The target is a VRR-NUC domain-containing protein from Agathobacter rectalis, and the binder is a 126-residue nanobody.

Target sequence: MQEKDIEKKLRIGIKGIGGLCLKWVSPGYTGVPDRMILLPGGIIRFAELKAPGKTERKRQIVVQRILRHMGFIVYNSVDSVDKVQHIVAECKEVIQHNE

Starting nanobody: QVQLVESGGGLVQAGDSLRLSCAASGRTSSSYNIGWFRQALGKEREFVAVIFRVDGITYYTDSVKGRFTISRDNAKNTVYLQMNSLKPEDTAVYYCARLIPANLLQLGRPDQYVYWGQGTQVTVSS

Modelled complex:
Amino acid sequence: MQEKDIEKKLRIGIKGIGGLCLKWVSPGYTGVPDRMILLPGGIIRFAELKAPGKTERKRQIVVQRILRHMGFIVYNSVDSVDKVQHIVAECKEVIQHNE
Amino acid sequence: QVQLVESGGGLVQAGDSLRLSCAASGRTSSSYNIGWFRQALGKEREFVAVIFRVDGITYYTDSVKGRFTISRDNAKNTVYLQMNSLKPEDTAVYYCARLIPANLLQLGRPDQYVYWGQGTQVTVSS
């Protein structure tokens, strides 16, 4: 299973619960997570996708810490279908909890 | 319906250690962010610690840092709170609950948690 397969499962899963999983491109700031997850209720969180068995580079870890310090939820090392399923289930429940 | 159950409370002496367990009755409990709160007699519930499922990141209230450790055993679907160097001030009913977080700024707010357990009493005598 490649990173693109994990990305597709996350994107489809988030869309299926009423959210958007968009690629985050930041030319002026390196190391941002791959994905912005936008949920109904004005909720934003981030995900760093990895091929199975790969981990974040040092720059990515620093950026993830900065984002978490600001209060954003960052799903790091999203490298399996199991992690995708947990993320989608949690996001679904967050949407429902804020209704 | 999911139910969380705390266990491991008891009466101990100051300086002792105690390990609390939080187990879920449903099949989906392994996907939960789990937090511990405590409530001393006549006080409001206060946040103790939380462990996140996806990345295993932990957060603690300042008064327990270095003494308490929250951990997860994925094989048993159980979250533990290891409490070392216990003080009389740690005396409380300890509750576990599932965190459904909008963000990381409100981890100490009880309204961000669901499926509260019945609680387990911890009493630390001097």

The site spans a helical stretch of the target from Asp82 to Asn98, a loop from Gly71 to Asn76, helical Arg68, and Arg45 on a strand. Numbering is sequential along each chain, not an antibody scheme. Mutations are always in the nanobody, the residues they touch are the target's, and "the template" is the best design so far. All structures and effects here are model predictions, untested by experiment.

The first step is Ser31Leu in CDR1, where serine only grazes target His86. The model expects binding to rise, so this becomes the template. Leucine packs against His86, while the nanobody's Arg53 loses its contacts with Asp82 and His86. Extra nonpolar surface against the histidine ring may outweigh that loss.

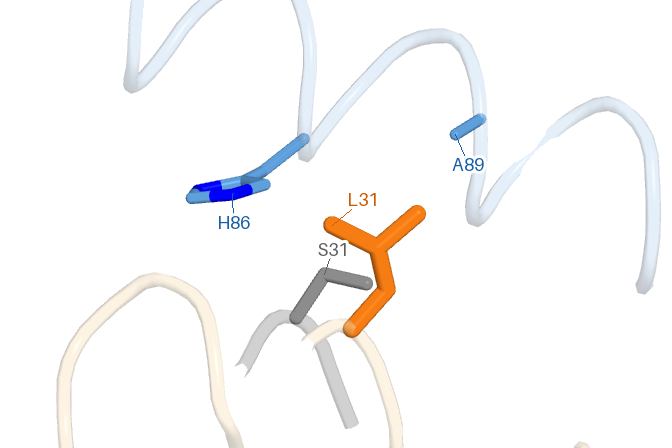
Ser31Leu beside target His86 and Ala89, with the old side chain gray, the new one orange and target residues blue. In every panel, a dashed line is a polar contact in that particular model; some don't hold up in repeat predictions, and the text doesn't count them.

Next is Leu31Phe/Ile57Leu. Leu31 rests on His86, and Ile57 in CDR2 on Arg68. This variant's predicted affinity stays about level, and the template is unchanged. Leu57 keeps the Arg68 contact. Phe31 finds no steady partner, but the nanobody's Arg53 returns to His86, perhaps compensating.

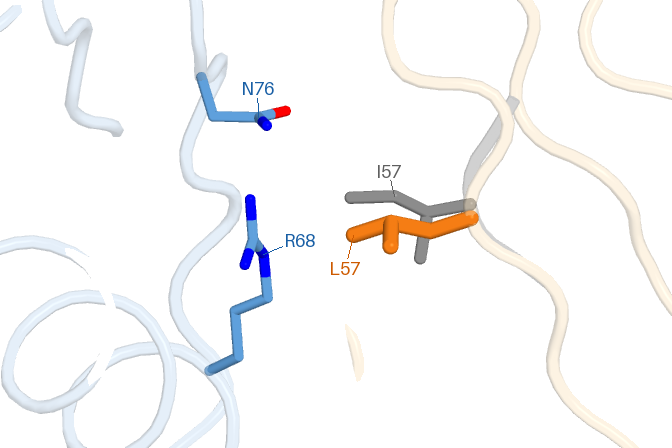
Ile57Leu with target Arg68 and Asn76.

Pro101Asn/Asp111Ser changes CDR3. Pro101 packs on Ile73 and hydrogen-bonds to Arg45 through its backbone, while Asp111 just brushes His97. This binder is predicted to fall far short of the template and is dropped. Asn101 keeps the hydrogen bond but loses Ile73, and Ser111 remains marginal. Losing proline's nonpolar, rigid ring is a plausible cause, though the mutations aren't separated.

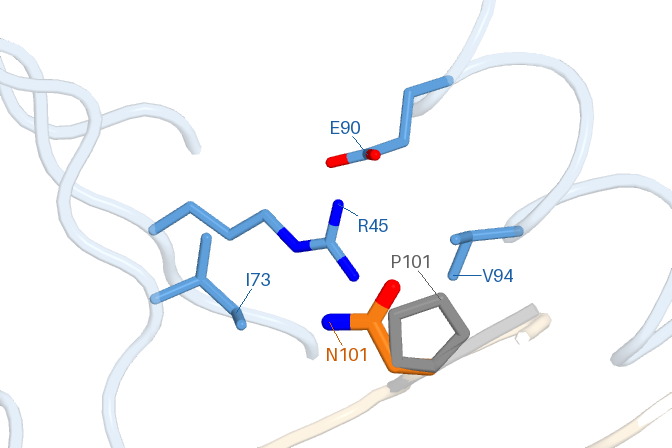
Pro101Asn among target Arg45, Ile73, Glu90 and Val94.

Tyr59Met/Asn103Leu alters two fringe residues: Tyr59 in CDR2 skims Arg68, and Asn103 in CDR3 skims Gly71 and Ile73. The predicted direction for binding is steeply downward, and the pair is discarded. The model cannot place the nanobody with confidence. Such light contacts don't explain this, although either residue might support a loop's shape.

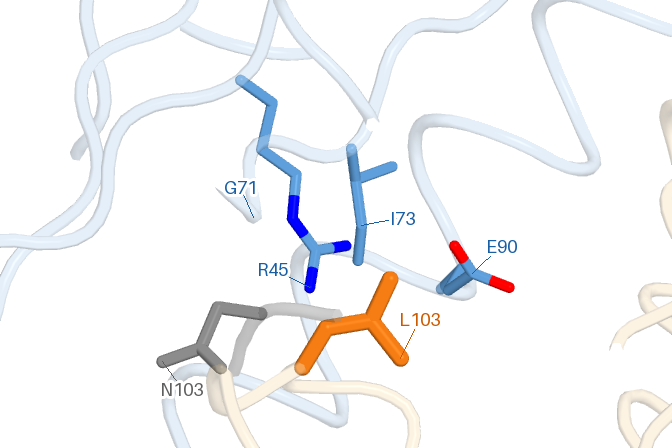
Asn103Leu, overlaid on the template's pose, near target Arg45, Gly71 and Ile73.

Val54Ile/Asp55Gly is in CDR2. In the template, Val54 sits against Tyr75, Lys83, His86 and Ile87, and Asp55 forms a salt bridge with Lys83. The model expects binding to rise, and both mutations are carried forward. Ile54 packs on Tyr75 and Lys83, and Gly55 barely reaches Asn76. Elsewhere, the nanobody's Phe52 meets Ile73, Arg53 regains its Asp82 salt bridge, and Tyr32 replaces Leu31 on His86. A larger hydrophobe beside a flexible glycine may let the loop settle better.

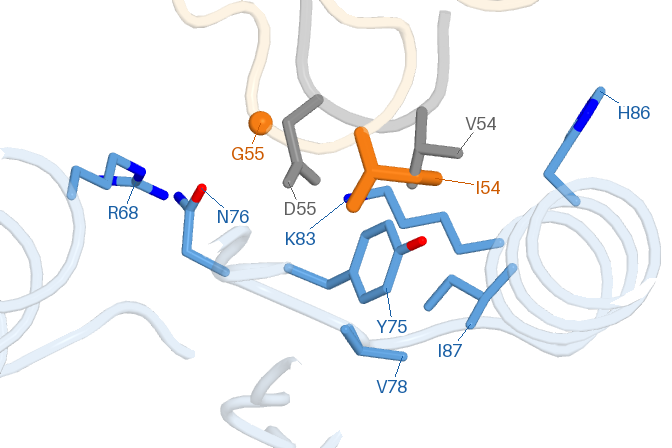
Val54Ile/Asp55Gly with target Tyr75, Asn76, Lys83, His86 and Ile87.

Ile100Met/Pro101Ser returns to CDR3, where Ile100 lies on Glu93, Val94 and His97, and Pro101 contacts Arg45, Ile73 and Glu90. The variant's computed affinity sinks far below the template's, so it is set aside. No reliable pose emerges. Both replacements are more flexible than the originals, which could loosen this part of the loop.

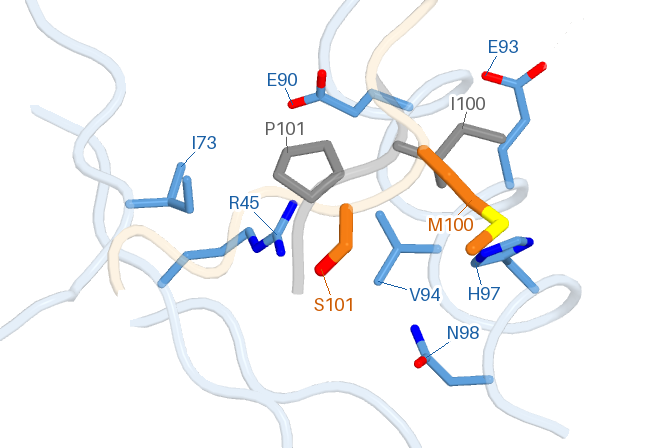
Ile100Met/Pro101Ser, overlaid on the template's pose, with target Arg45, Ile73, Glu93, Val94 and His97.

Then comes Leu99His/Leu104Phe, also in CDR3. Leu99 hardly touches Glu90, whereas Leu104 nestles against Arg68, Gly71, Phe72 and Ile73, with a backbone-to-backbone hydrogen bond to Gly71. This binder badly underperforms the template in the model and is not kept. Its placement is again uncertain. A rigid ring may not fit leucine's niche, but His99 could also be responsible.

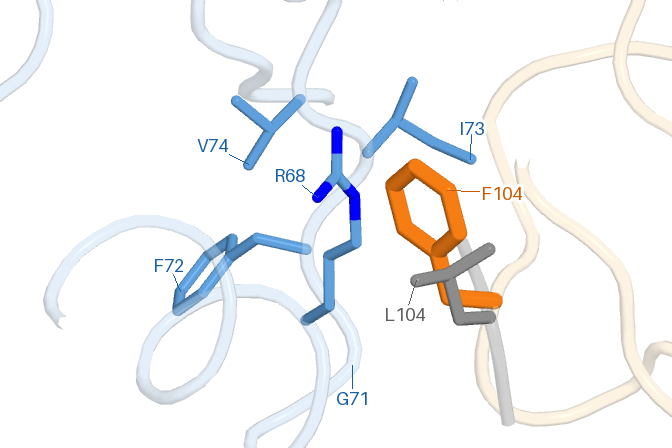
Leu104Phe, overlaid on the template's pose, against target Arg68, Gly71, Phe72 and Ile73.

In Arg53Trp/Asp111Ser, the outgoing CDR2 arginine pairs with Asp82 and leans on His86, and Asp111's backbone now hydrogen-bonds to His97. Predicted binding moves upward, making this the new template. Trp53 spreads across Asp82, Lys83 and His86, and Ser111 preserves the backbone bond. The nanobody's Leu31 also gains a backbone hydrogen bond to His86. The broad indole plausibly covers this helix better than arginine, though shedding a charge at 111 may contribute.

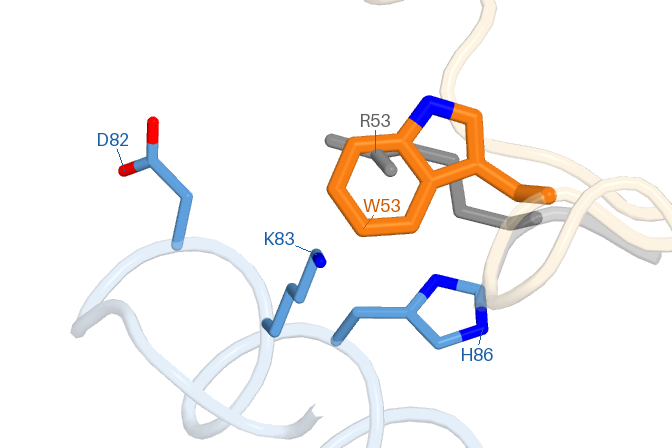
Arg53Trp over target Asp82, Lys83 and His86.

Leu104Lys/Leu105Ile changes the CDR3 leucine nestled against the target's loop and its neighbour, which rests on Gly71. The model expects binding to fall sharply, so the template stands. Lys104 has no stable contact, Ile105 shifts to Ile73, and the nanobody's Ile100 leaves Glu93 and Val94. A positive charge probably sits poorly beside target Arg68, and CDR3 may slip as a result.

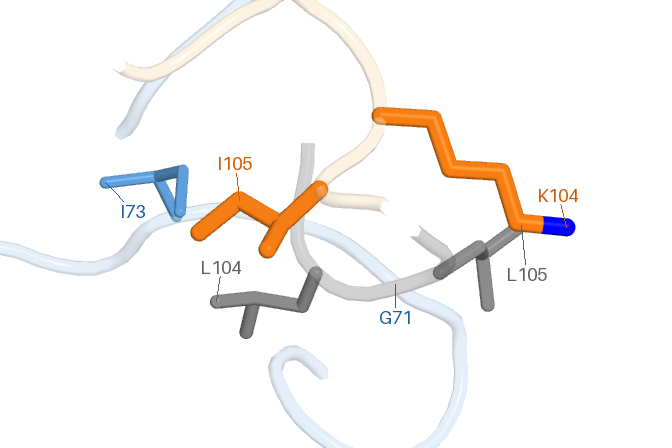
Leu104Lys/Leu105Ile near target Gly71 and Ile73, with the template overlaid on the new pose.

Pro101Ile is a single mutation of the proline that packs on Ile73 and Glu90 and bonds to Arg45. The variant's predicted affinity drops below the template's, and proline stays. Ile101 retains Ile73 and the Arg45 bond but loses Glu90, and the nanobody's Ala102 loses its own backbone bond to Arg45. Hydrophobicity alone seems insufficient, so the ring probably helps shape the backbone.

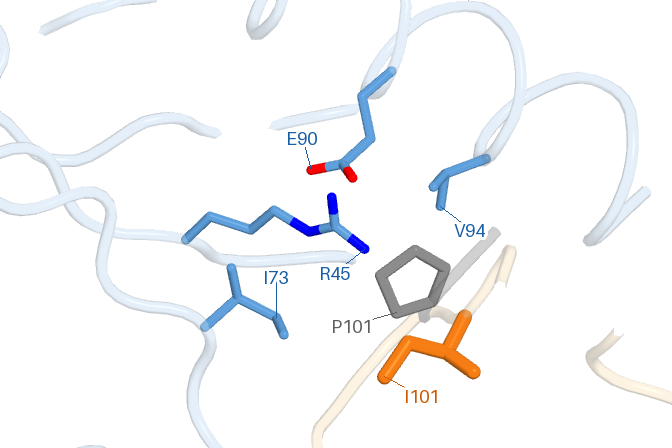
Pro101Ile among target Arg45, Ile73, Glu90 and Val94.

Gly55Leu/Tyr115Ile involves light contacts, with Gly55 grazing Asn76 and Tyr115 in CDR3 grazing Glu93. This binder roughly matches the template in predicted binding and does not replace it. Leu55 reaches Ile73 and Tyr75, while Ile115 has no lasting partner. The nanobody's Phe52 loses Ile73 and Trp53 loses Asp82, so the new packing may simply be traded for old.

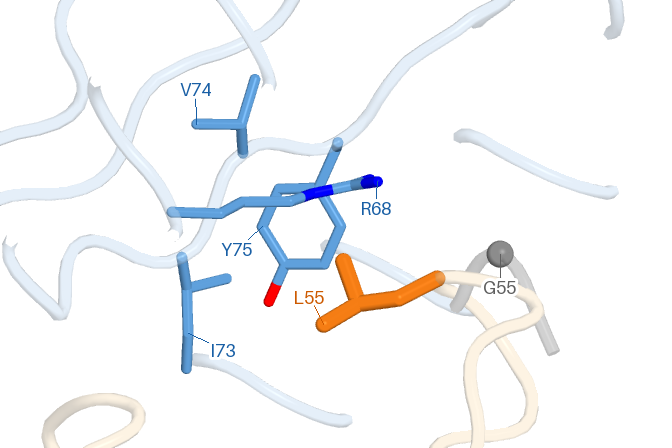
Gly55Leu near target Arg68, Ile73 and Tyr75, with the template overlaid on the new pose.

Asn33Ile replaces the CDR1 residue that hydrogen-bonds to Glu90. The computed direction for binding is sharply downward, and asparagine is retained. Isoleucine packs on Glu90 but cannot donate a side-chain hydrogen bond, and the nanobody's Pro101 loses touch with that glutamate. Covering a carboxylate while removing its polar partner is the likely cost.

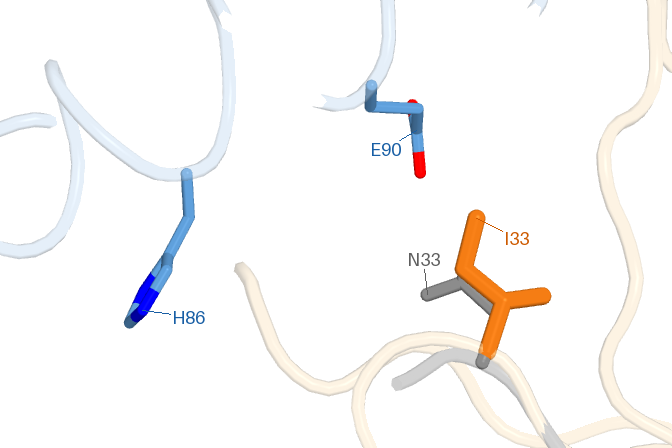
Asn33Ile beside target His86 and Glu90.

Phe52Tyr/Asn103Ser takes on Phe52, which packs on Ile73 from CDR2, and Asn103, which brushes Gly71 and Ile73. The model expects binding to fall a long way, and neither mutation is kept. Yet Tyr52 holds Ile73 and adds packing and a hydrogen bond with Glu90, while Ser103 still grazes Gly71. These contacts don't explain the drop. Both variants that change Asn103 fare badly, hinting at a structural role, but neither isolates it.

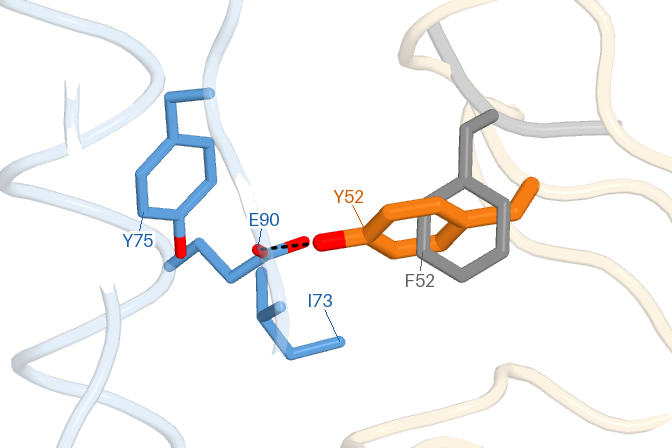
Phe52Tyr with target Ile73, Tyr75 and Glu90.

Leu104Trp/Val114Pro pairs the leucine lying against Arg68 and Gly71 through Ile73 with a CDR3 valine that barely meets His97. The variant's modelled affinity lands far below the template's, and it is dropped. Trp104 keeps most of leucine's contacts but loses Phe72, and the nanobody's Ala102 loses its Arg45 bond. The indole may be too bulky to seat properly, or Pro114, still marginal at His97, may distort the loop.

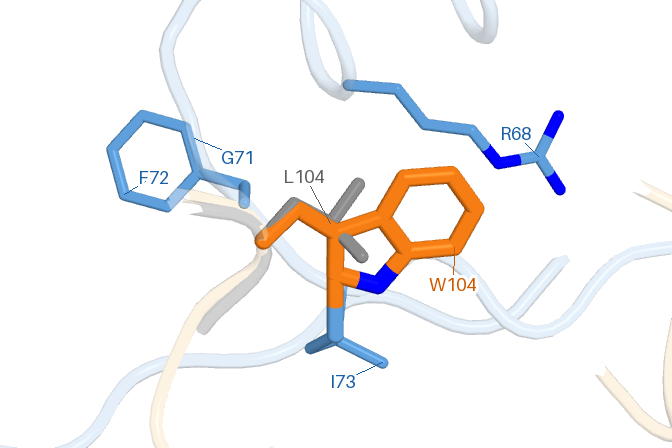
Leu104Trp against target Arg68, Gly71, Phe72 and Ile73.

Phe52Leu/Arg98Lys alters the ring on Ile73 and the CDR3 arginine salt-bridged to Glu93. This binder underperforms the template in the prediction, so both originals stay. Lys98 maintains the salt bridge, but Leu52 makes no steady contact. The shorter reach at 52 is the more visible explanation, although lysine may also be a poorer partner than arginine.

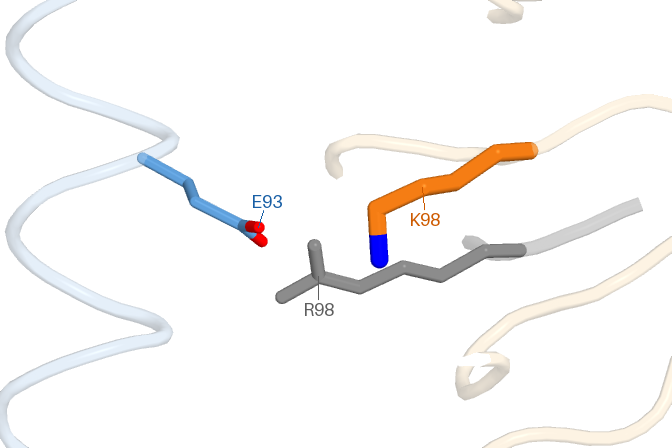
Arg98Lys facing target Glu93.

Leu104Arg changes only the leucine that packs on Arg68, Gly71, Phe72 and Ile73. Predicted binding heads steeply downward, and leucine remains. Arg104 has no consistent contact, and the backbone bond to Gly71 is gone. With no second mutation involved, this position clearly matters in the model. A long, charged side chain seems ill suited to a niche that fits a compact hydrophobe.

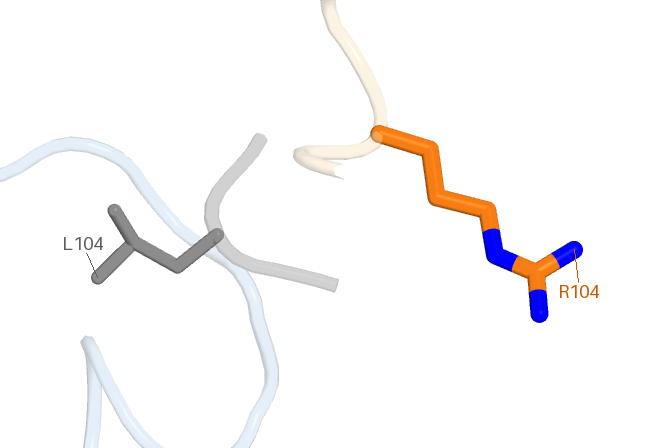
Leu104Arg, with the template overlaid on the new pose and no target residue close enough to draw.

In Leu31Glu/Ile54Leu, the outgoing Leu31 bonds to His86 through its backbone, and Ile54 packs on Tyr75, Lys83, His86 and Ile87. The model expects binding to hold, and the template is kept. Leu54 reproduces isoleucine's contacts, while Glu31 only grazes His86. The patch under 54 apparently accepts either isomer, and position 31 seems fairly tolerant in this background.

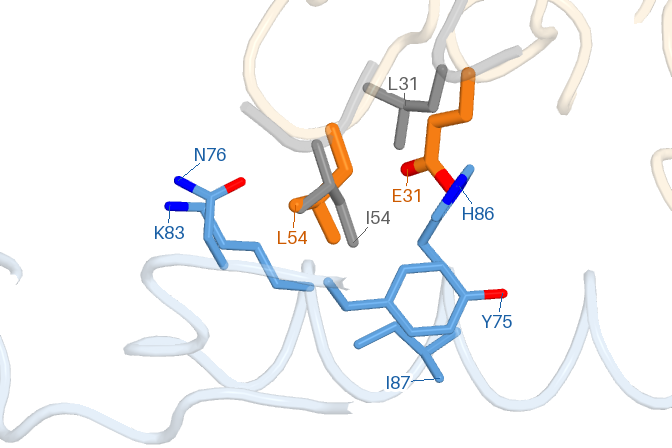
Leu31Glu/Ile54Leu with target Tyr75, Lys83, His86 and Ile87.

The best design overall is therefore Ser31Leu/Arg53Trp/Val54Ile/Asp55Gly/Asp111Ser. It has a confidently modelled interface and is predicted to bind far better than the starting nanobody.

Final sequence: QVQLVESGGGLVQAGDSLRLSCAASGRTSSLYNIGWFRQALGKEREFVAVIFWIGGITYYTDSVKGRFTISRDNAKNTVYLQMNSLKPEDTAVYYCARLIPANLLQLGRPSQYVYWGQGTQVTVSS

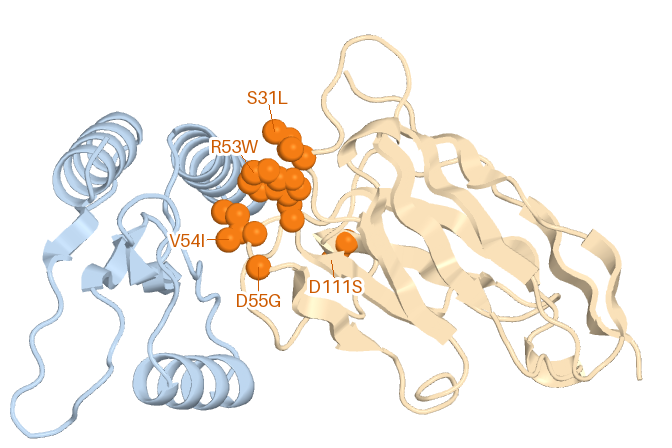
The final complex, with the target pale blue, the nanobody pale orange and side chains that differ from the start as orange spheres.

For this target, the predictions favor a CDR3 with leucine at 104 against the target's Gly71 loop, and proline at 101, where it and Ala102 present backbone to target Arg45. The nanobody's Ile100 covers target Val94, a positive residue at 98 meets target Glu93, and asparagine at 33 supplies a hydrogen bond to target Glu90. In CDR2, they favor phenylalanine at 52 on target Ile73, tryptophan at 53 across the helix, and isoleucine or leucine at 54 on target Tyr75 and Ile87, though that evidence comes from paired mutations.

Nanobody positions 31, 55, 57 and 115 look more forgiving. The predictions argue against positive charge at 104, replacing Pro101, or a hydrophobe in place of Asn33. Less directly, they also disfavor aromatic rings at 104 and changes to Asn103.